How does a small protein hold on to a β-sheet whose nonpolar side chains lie among charged ones? Covering a nonpolar patch releases water, but covering a charge or a backbone polar group carries a cost unless something replaces that water. This is the problem posed by our target, a T9SS type A sorting domain-containing protein from an Ignavibacteria bacterium.

The target sequence is: MIGTPDNFSLTQNYPNPFNPSTKISYSIPSEGKVSLSIFDMTGKEVKSLVNSVQTAGYYSVSFDGSSLASGVYYYRVTVTGQNNFVATRKMLLVK

The starting minibinder, 64 residues forming a leading loop and two helices, is: DDEFFIEDMSKDEIREDRPEVIRLIRYLIRRARNSGDSKRIAELKRQIKILKAELDRYDRILAQ

In silico complex, binder last:
């Protein structure tokens, strides 16, 4: 049985490296506005995966990189609410 | 810029990400060694260079 999370988290995407799809998982312990976005190595946002208010819980989001070039990308989650959280991780797309 | 993402990461996050960066570099080296396509090799080497620069930056930050 999985209850609500005790802590914020952003986990390493799986699979990594990926071709062309991967899953990104995070958890939030309290309601907040969640932004999950993909950025290239220059810091330019190339995709927004989540931009909404979410309740406490565990989340898994699929990402399809088929339209992107092979390379290093970053994904970042930002949660704004009663408590705030920011985390960033790398993923490697190899086509 | 590349520094944008490093400034968002805590030392704990950097320590956690560092072994993943090393693993990815090793993967890319293996792929480059096993490829017969010069354009593919050049692209893989560019990605290796990027990740090595990130690793060097991680090491500088962690030494502080």
């Amino acid at each position: 049985m999985i209850g609500t999370p005790d802590n914020f988290s952003l986990t390493q995407n799986y699979p990594n490296p990926f071709n062309p799809s991967t899953k990104i998982s995070y958890s939030i312990p309290s309601e907040g506005k969640v932004s999950l976005s993909i950025f290239d190595m220059t810091g330019k946002e190339v995709k927004s995966l989540v931009n909404s208010v979410q309740t406490a819980g565990y989340y898994s989001v699929s990402f399809d990189g088929s339209s992107l070039a092979s390379g290093v990308y970053y994904y970042r989650v930002t949660v704004t609410g009663q408590n705030n959280f920011v985390a960033t991780r790398k993923m490697l797309l190899v086509k | 810029d590349d520094e944008f993402f490093i400034e968002d990461m805590s030392k704990d996050e950097i320590r956690e990400d560092r072994p993943e960066v090393i693993r990815l570099i090793r993967y890319l080296i293996r792929r480059a060694r096993n490829s017969g396509d010069s354009k593919r090799i050049a692209e893989l080497k560019r990605q290796i260079k990027i990740l090595k620069a990130e690793l060097d930056r991680y090491d500088r930050i962690l030494a502080q």

All structures and binding effects here come from a computer model, not from experiment. Each variant is compared with the parent sequence, the best design up to that point.

What happens with Q47L, in the binder's second helix? Computed binding goes up sharply. The glutamine lies against target G71, whereas leucine also reaches target S70 and L92. Nearby, binder R46 gains a hydrogen bond to the backbone of target S70, and binder I50 meets target V72. Glycine leaves room on the target's surface, and a nonpolar side chain probably fills it better than an amide. Q47L enters the parent sequence.

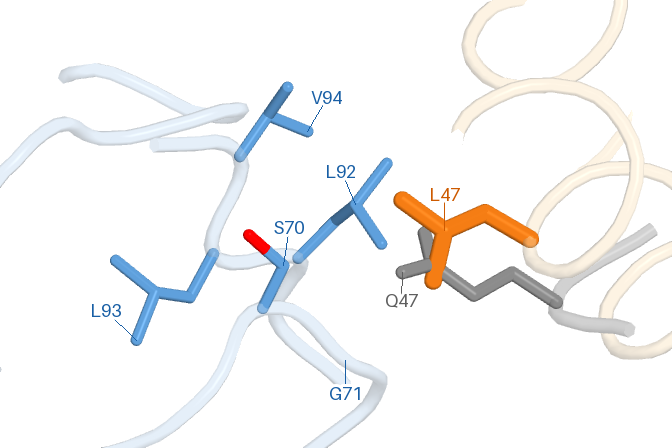
Q47L is shown with the old side chain in gray, the new one in orange, and target S70, G71, L92, L93 and V94 in blue. Only one of the repeated predictions is pictured each time, with dashes for its possible hydrogen bonds; some don't hold up in repeat predictions, and the text doesn't count them.

How does D17F, in the first helix, fare? It ranks far worse. The aspartate forms a salt bridge with target K90, and with phenylalanine the model finds no reliable way to dock the binder. Either the lost charge or the added bulk could be responsible.

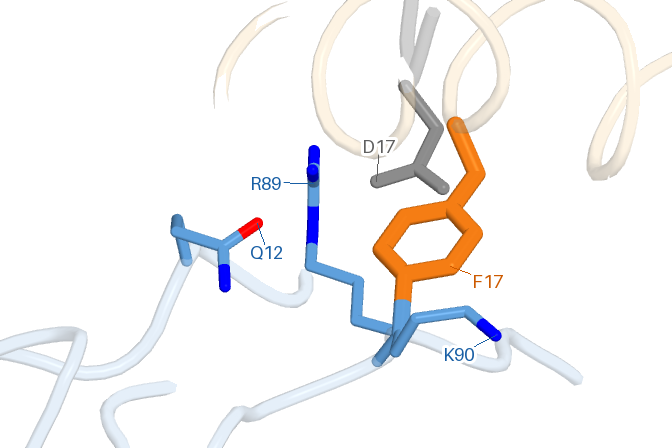
D17F is shown with target Q12, R89 and K90.

What about D8E/S10T/Y27W, two changes in the loop and one in the first helix? Predicted binding is improved. Neither loop position holds a lasting contact before or after. The parent's tyrosine rests on target P17, while the larger tryptophan spans both P17 and V94, and binder F5 picks up target T88. Wider nonpolar coverage is a plausible cause, though Y27W is not tested alone. All three changes are carried forward.

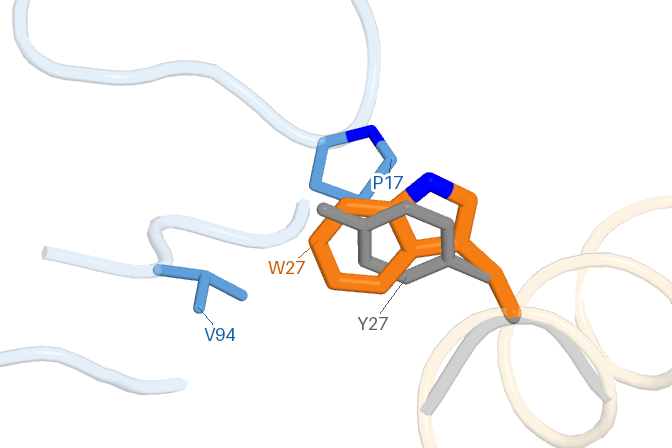
Y27W appears beside target P17 and V94.

What follows from I6Y/L28W/L51W, which puts aromatic rings in the loop and both helices? The variant is predicted to be strongly deleterious. In the parent sequence, I6 grazes target Y74, L28 covers target L92, and L51 sits on target V72. The variant has no dependable bound structure, so crowding is only a guess.

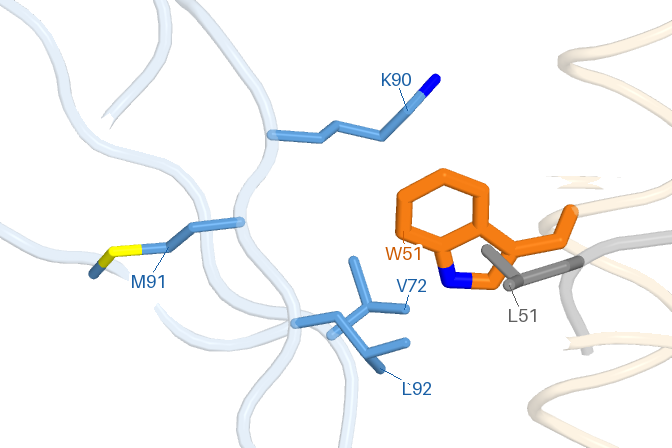
L51W is shown with target V72, K90, M91 and L92.

What does the loop change F5V do? It is predicted to be neutral. Phenylalanine lies across target F39, R76 and T88, while valine settles against target Y74. The loop seems to have more than one acceptable resting place. As with any tie, the parent sequence stays.

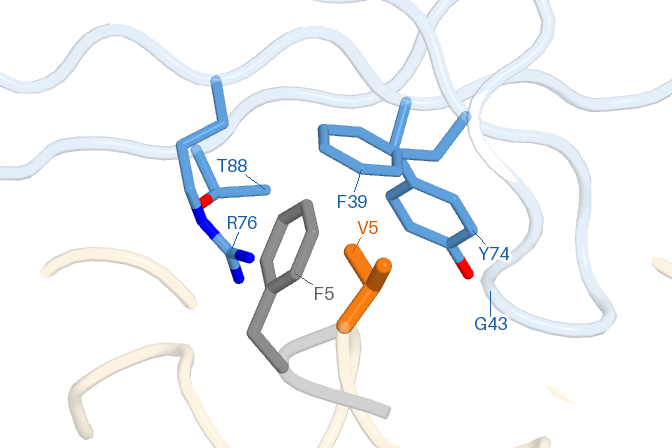
F5V appears among target F39, G43, Y74, R76 and T88.

How does the model judge F4P/R31K/R40Y? Predicted binding is essentially unchanged. Binder positions 4, in the loop, and 31, in the first helix, have no stable partner in either form. In the second helix, tyrosine hydrogen-bonds to the backbone of target K95 just as arginine does, apparently an even exchange.

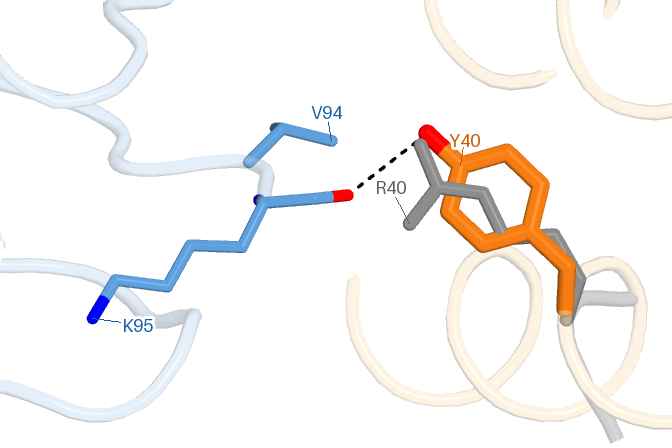
R40Y is shown with target V94 and K95.

And F5L/E43Y/L51R, in the loop and second helix? This variant is much less likely to bind, by the model. L5 merely brushes target G43, and position 43 remains marginal, near target S70. R51 trades leucine's packing on target V72 for glancing contact with V72 and L92. Despite some new contacts elsewhere, binder V21, L28 and R46 lose their partners. Since position 5 tolerates valine, a charge beside the nonpolar patch is a reasonable but unproven suspect.

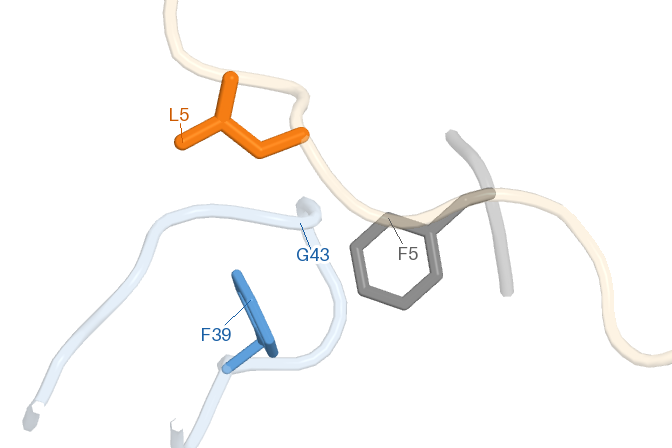
F5L is shown near target F39 and G43, with the old binder laid onto the new pose.

Where does M9T/E20W/R23Y, in the loop and first helix, leave us? Computed binding goes down. T9 gives up methionine's contact with target T88. W20 still meets target Q12 but loses the hydrogen bond to target N16, and Y23 loses arginine's bond to the N16 backbone. The rings may be poor substitutes at this polar spot, although binder L47 and E54 also lose interactions.

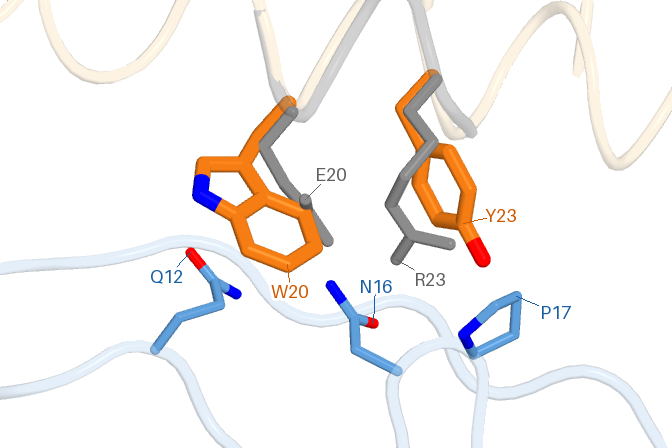
E20W and R23Y appear with target Q12, N16 and P17.

What is the effect of I6L/E13V/I41V, spread over the loop and both helices? Predicted binding is greatly reduced. In the parent sequence, E13 hydrogen-bonds to the backbone of target T88, I6 skims target Y74, and I41 has no regular partner. The model cannot place the variant with any certainty. Valine cannot make that side-chain bond and is a poor helix former, but these sparse contacts do not settle the cause.

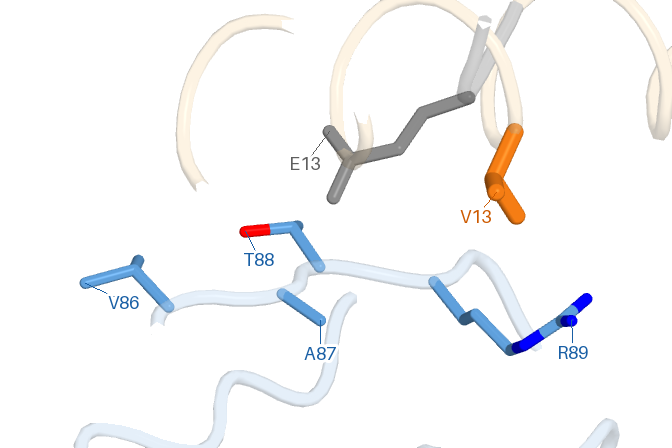
E13V is shown near target V86, A87, T88 and R89, with the variant laid onto the earlier design's pose.

How about D1L/F4W/E54Y, in the loop and second helix? It ranks about the same. L1 comes just within reach of target M41, and W4 finds target F39, G43 and R76. Y54 keeps glutamate's hydrogen bond to target Y74 and replaces the salt bridge to target K90 with packing. Binder F5, M9 and V21 lose contacts, perhaps cancelling the gains.

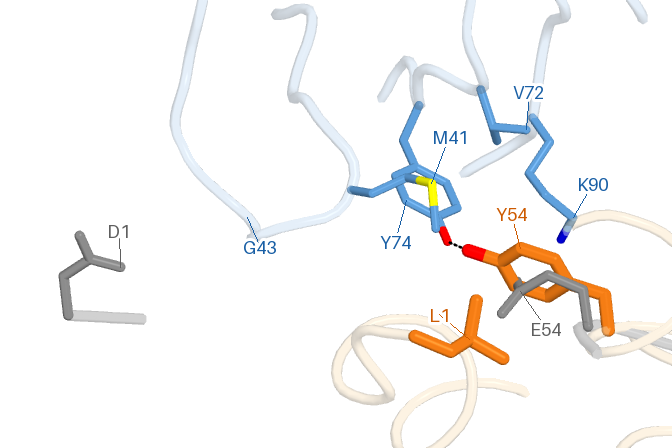
E54Y and D1L are shown with target M41, G43, V72, Y74 and K90.

What does D17L do in the first helix? Computed binding falls steeply. In the current parent sequence, aspartate lies against target K90, while leucine rests on target R89 instead, and binder M9, L47 and I50 lose contacts. Together with D17F, this suggests that a small acidic residue suits these basic neighbors better than a hydrophobic one.

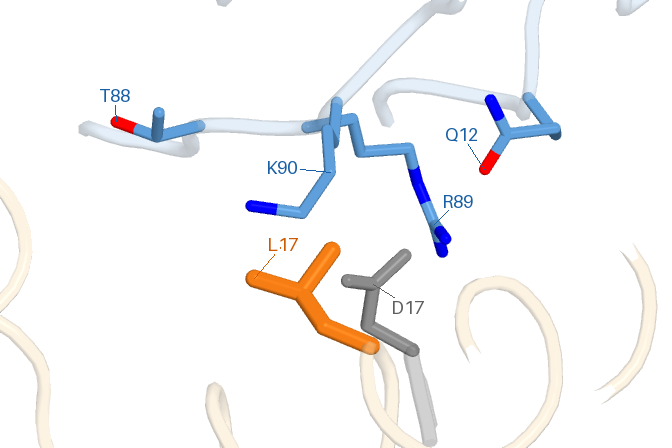
D17L appears with target Q12, T88, R89 and K90.

And E54F, in the second helix? Predicted binding holds level. The ring keeps contact with target M41 and lies against Y74 and K90, without glutamate's hydrogen bond or salt bridge. Lysine has a long hydrocarbon stem, so packing there plausibly compensates, as it may for E54Y.

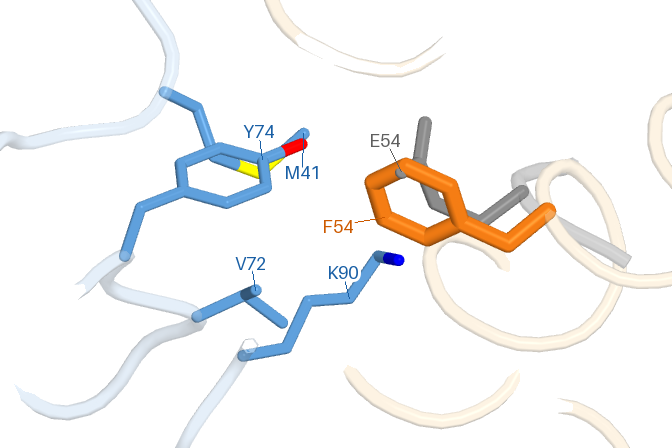
E54F is shown with target M41, V72, Y74 and K90.

What comes of F4M/E13D/R40L, one change each in the loop and the two helices? The combination is predicted to be neutral. Position 4 still has no settled contact, the shorter D13 loses the bond to the backbone of target T88, and L40 loses the one to target K95. Neither bond seems essential, so losing the first is unlikely to explain the I6L/E13V/I41V result by itself.

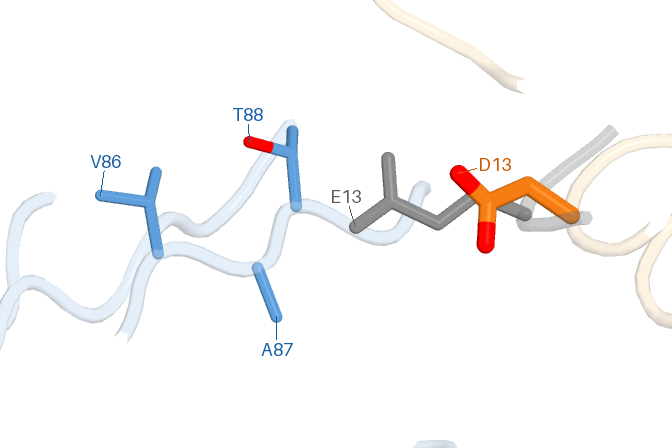
E13D appears near target V86, A87 and T88.

How does E43D, in the second helix, compare? Its rank hardly moves. Both acids only brush target S70, so shortening the side chain probably has little to disturb.

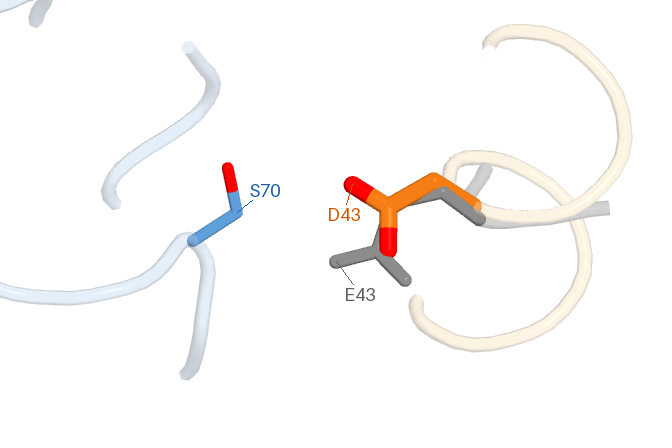
E43D is shown beside target S70.

What happens with L24A, in the first helix? The model makes this variant less likely to bind. Leucine spans target N16, P17 and L92, whereas alanine scarcely reaches L92. Binder E20 also loses its bond to target N16. New contacts from binder L28 and L47 to target V94 apparently do not make up for the missing bulk.

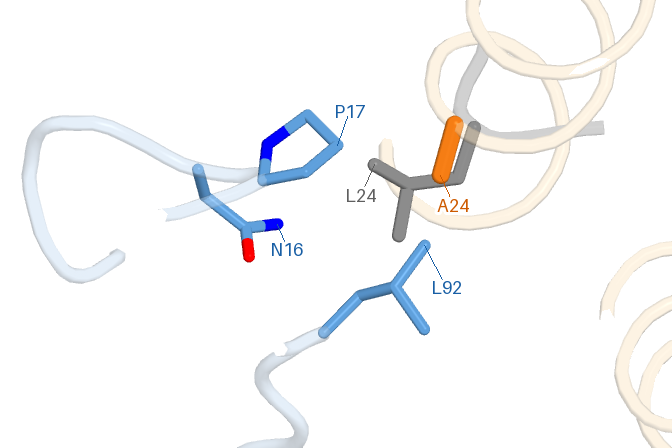
L24A appears with target N16, P17 and L92.

What about L51M, in the second helix? Computed binding stays about where it was. Leucine's packing on target V72 gives way to light contact with V72 and K90, and binder L47 loses some packing too. A flexible nonpolar chain seems acceptable here, even with a looser fit.

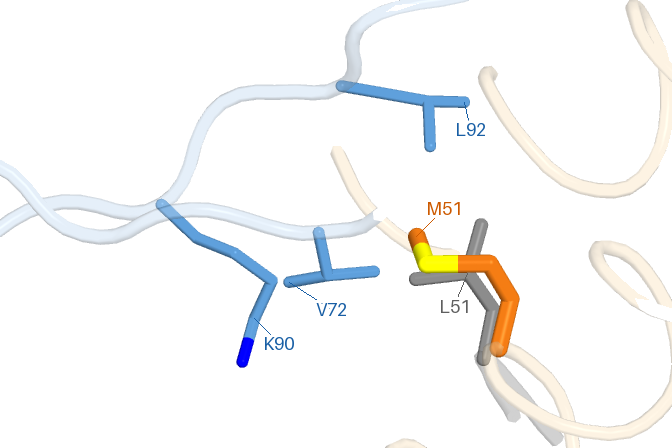
L51M is shown with target V72, K90 and L92.

What does the loop change E3D bring? Predicted binding is effectively unchanged. Glutamate has no persistent partner, but aspartate lies against target M41 and hydrogen-bonds to target Y74, while binder F4 pairs backbone to backbone with M41. Binder M9 and L47 lose contacts, which may offset these additions.

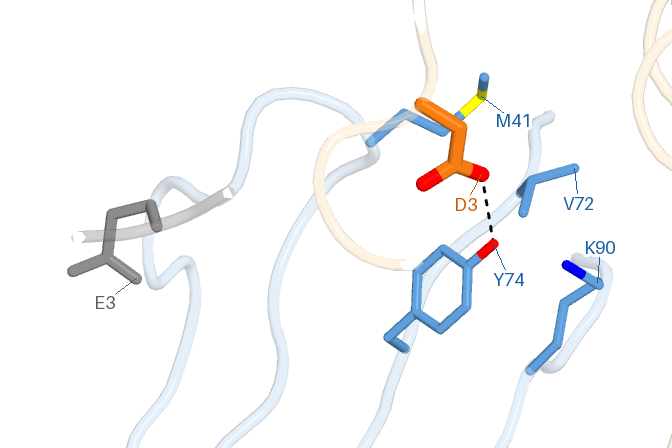
E3D is shown with target M41, V72, Y74 and K90, with the old binder laid onto the new pose.

How does I6R/E20P/L51Y, in the loop and both helices, turn out? It ranks far worse. No trustworthy complex emerges to compare with the parent's, where I6 is near target Y74, E20 bonds to target N16, and L51 covers target V72. Proline may disrupt the first helix and tyrosine may crowd the interface. Yet every variant altering binder I6 also fails to dock reliably, so the blame cannot be assigned.

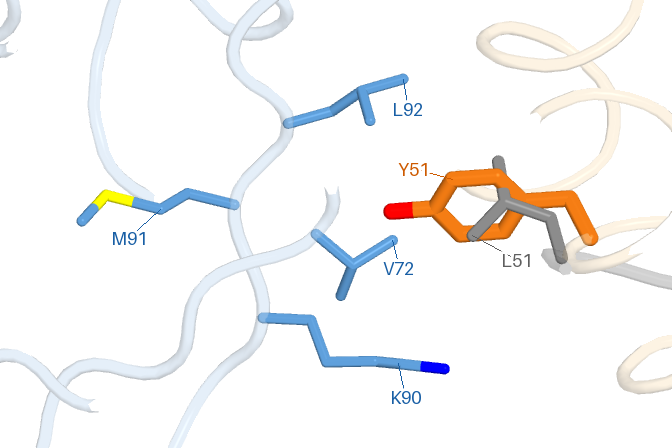
L51Y appears with target V72, K90, M91 and L92.

The best design overall carries D8E/S10T/Y27W/Q47L. It ranks far better than the start, and its interface is predicted with confidence.

Its sequence is: DDEFFIEEMTKDEIREDRPEVIRLIRWLIRRARNSGDSKRIAELKRLIKILKAELDRYDRILAQ

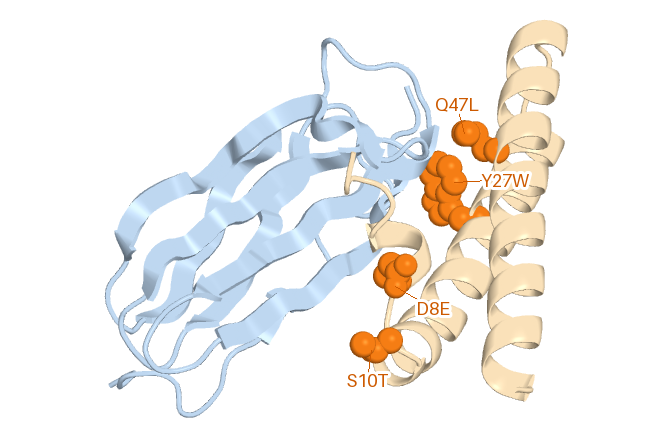
The final complex is shown with the target in pale blue, the binder in pale orange, and side chains that differ from the start as orange spheres.

So what does this target want from a binder? The predictions favor nonpolar coverage of target G71, V72, L92, P17 and V94. The clearest evidence is for leucine at binder positions 47 and 24. Tryptophan at 27 belongs to a favorable combination, L28 adds packing, and position 51 accepts leucine or methionine.

Around that patch, the predictions favor keeping binder D17 beside target K90 and, less certainly, binder E20 and R23 as hydrogen-bond partners for target N16. Binder position 54 takes either glutamate or an aromatic ring, so two acids near the same lysine need not be equally replaceable. Binder positions 3, 4, 5, 40 and 43 allow some variety, and extra loop contacts bring no clear computed gain.

The model disfavors hydrophobic replacements at binder position 17 and trimming position 24 to alanine. Large rings or a charge at 51, tryptophan at 28, proline at 20, valine at 13 and changes at 6 also call for caution, though each is seen only alongside other changes.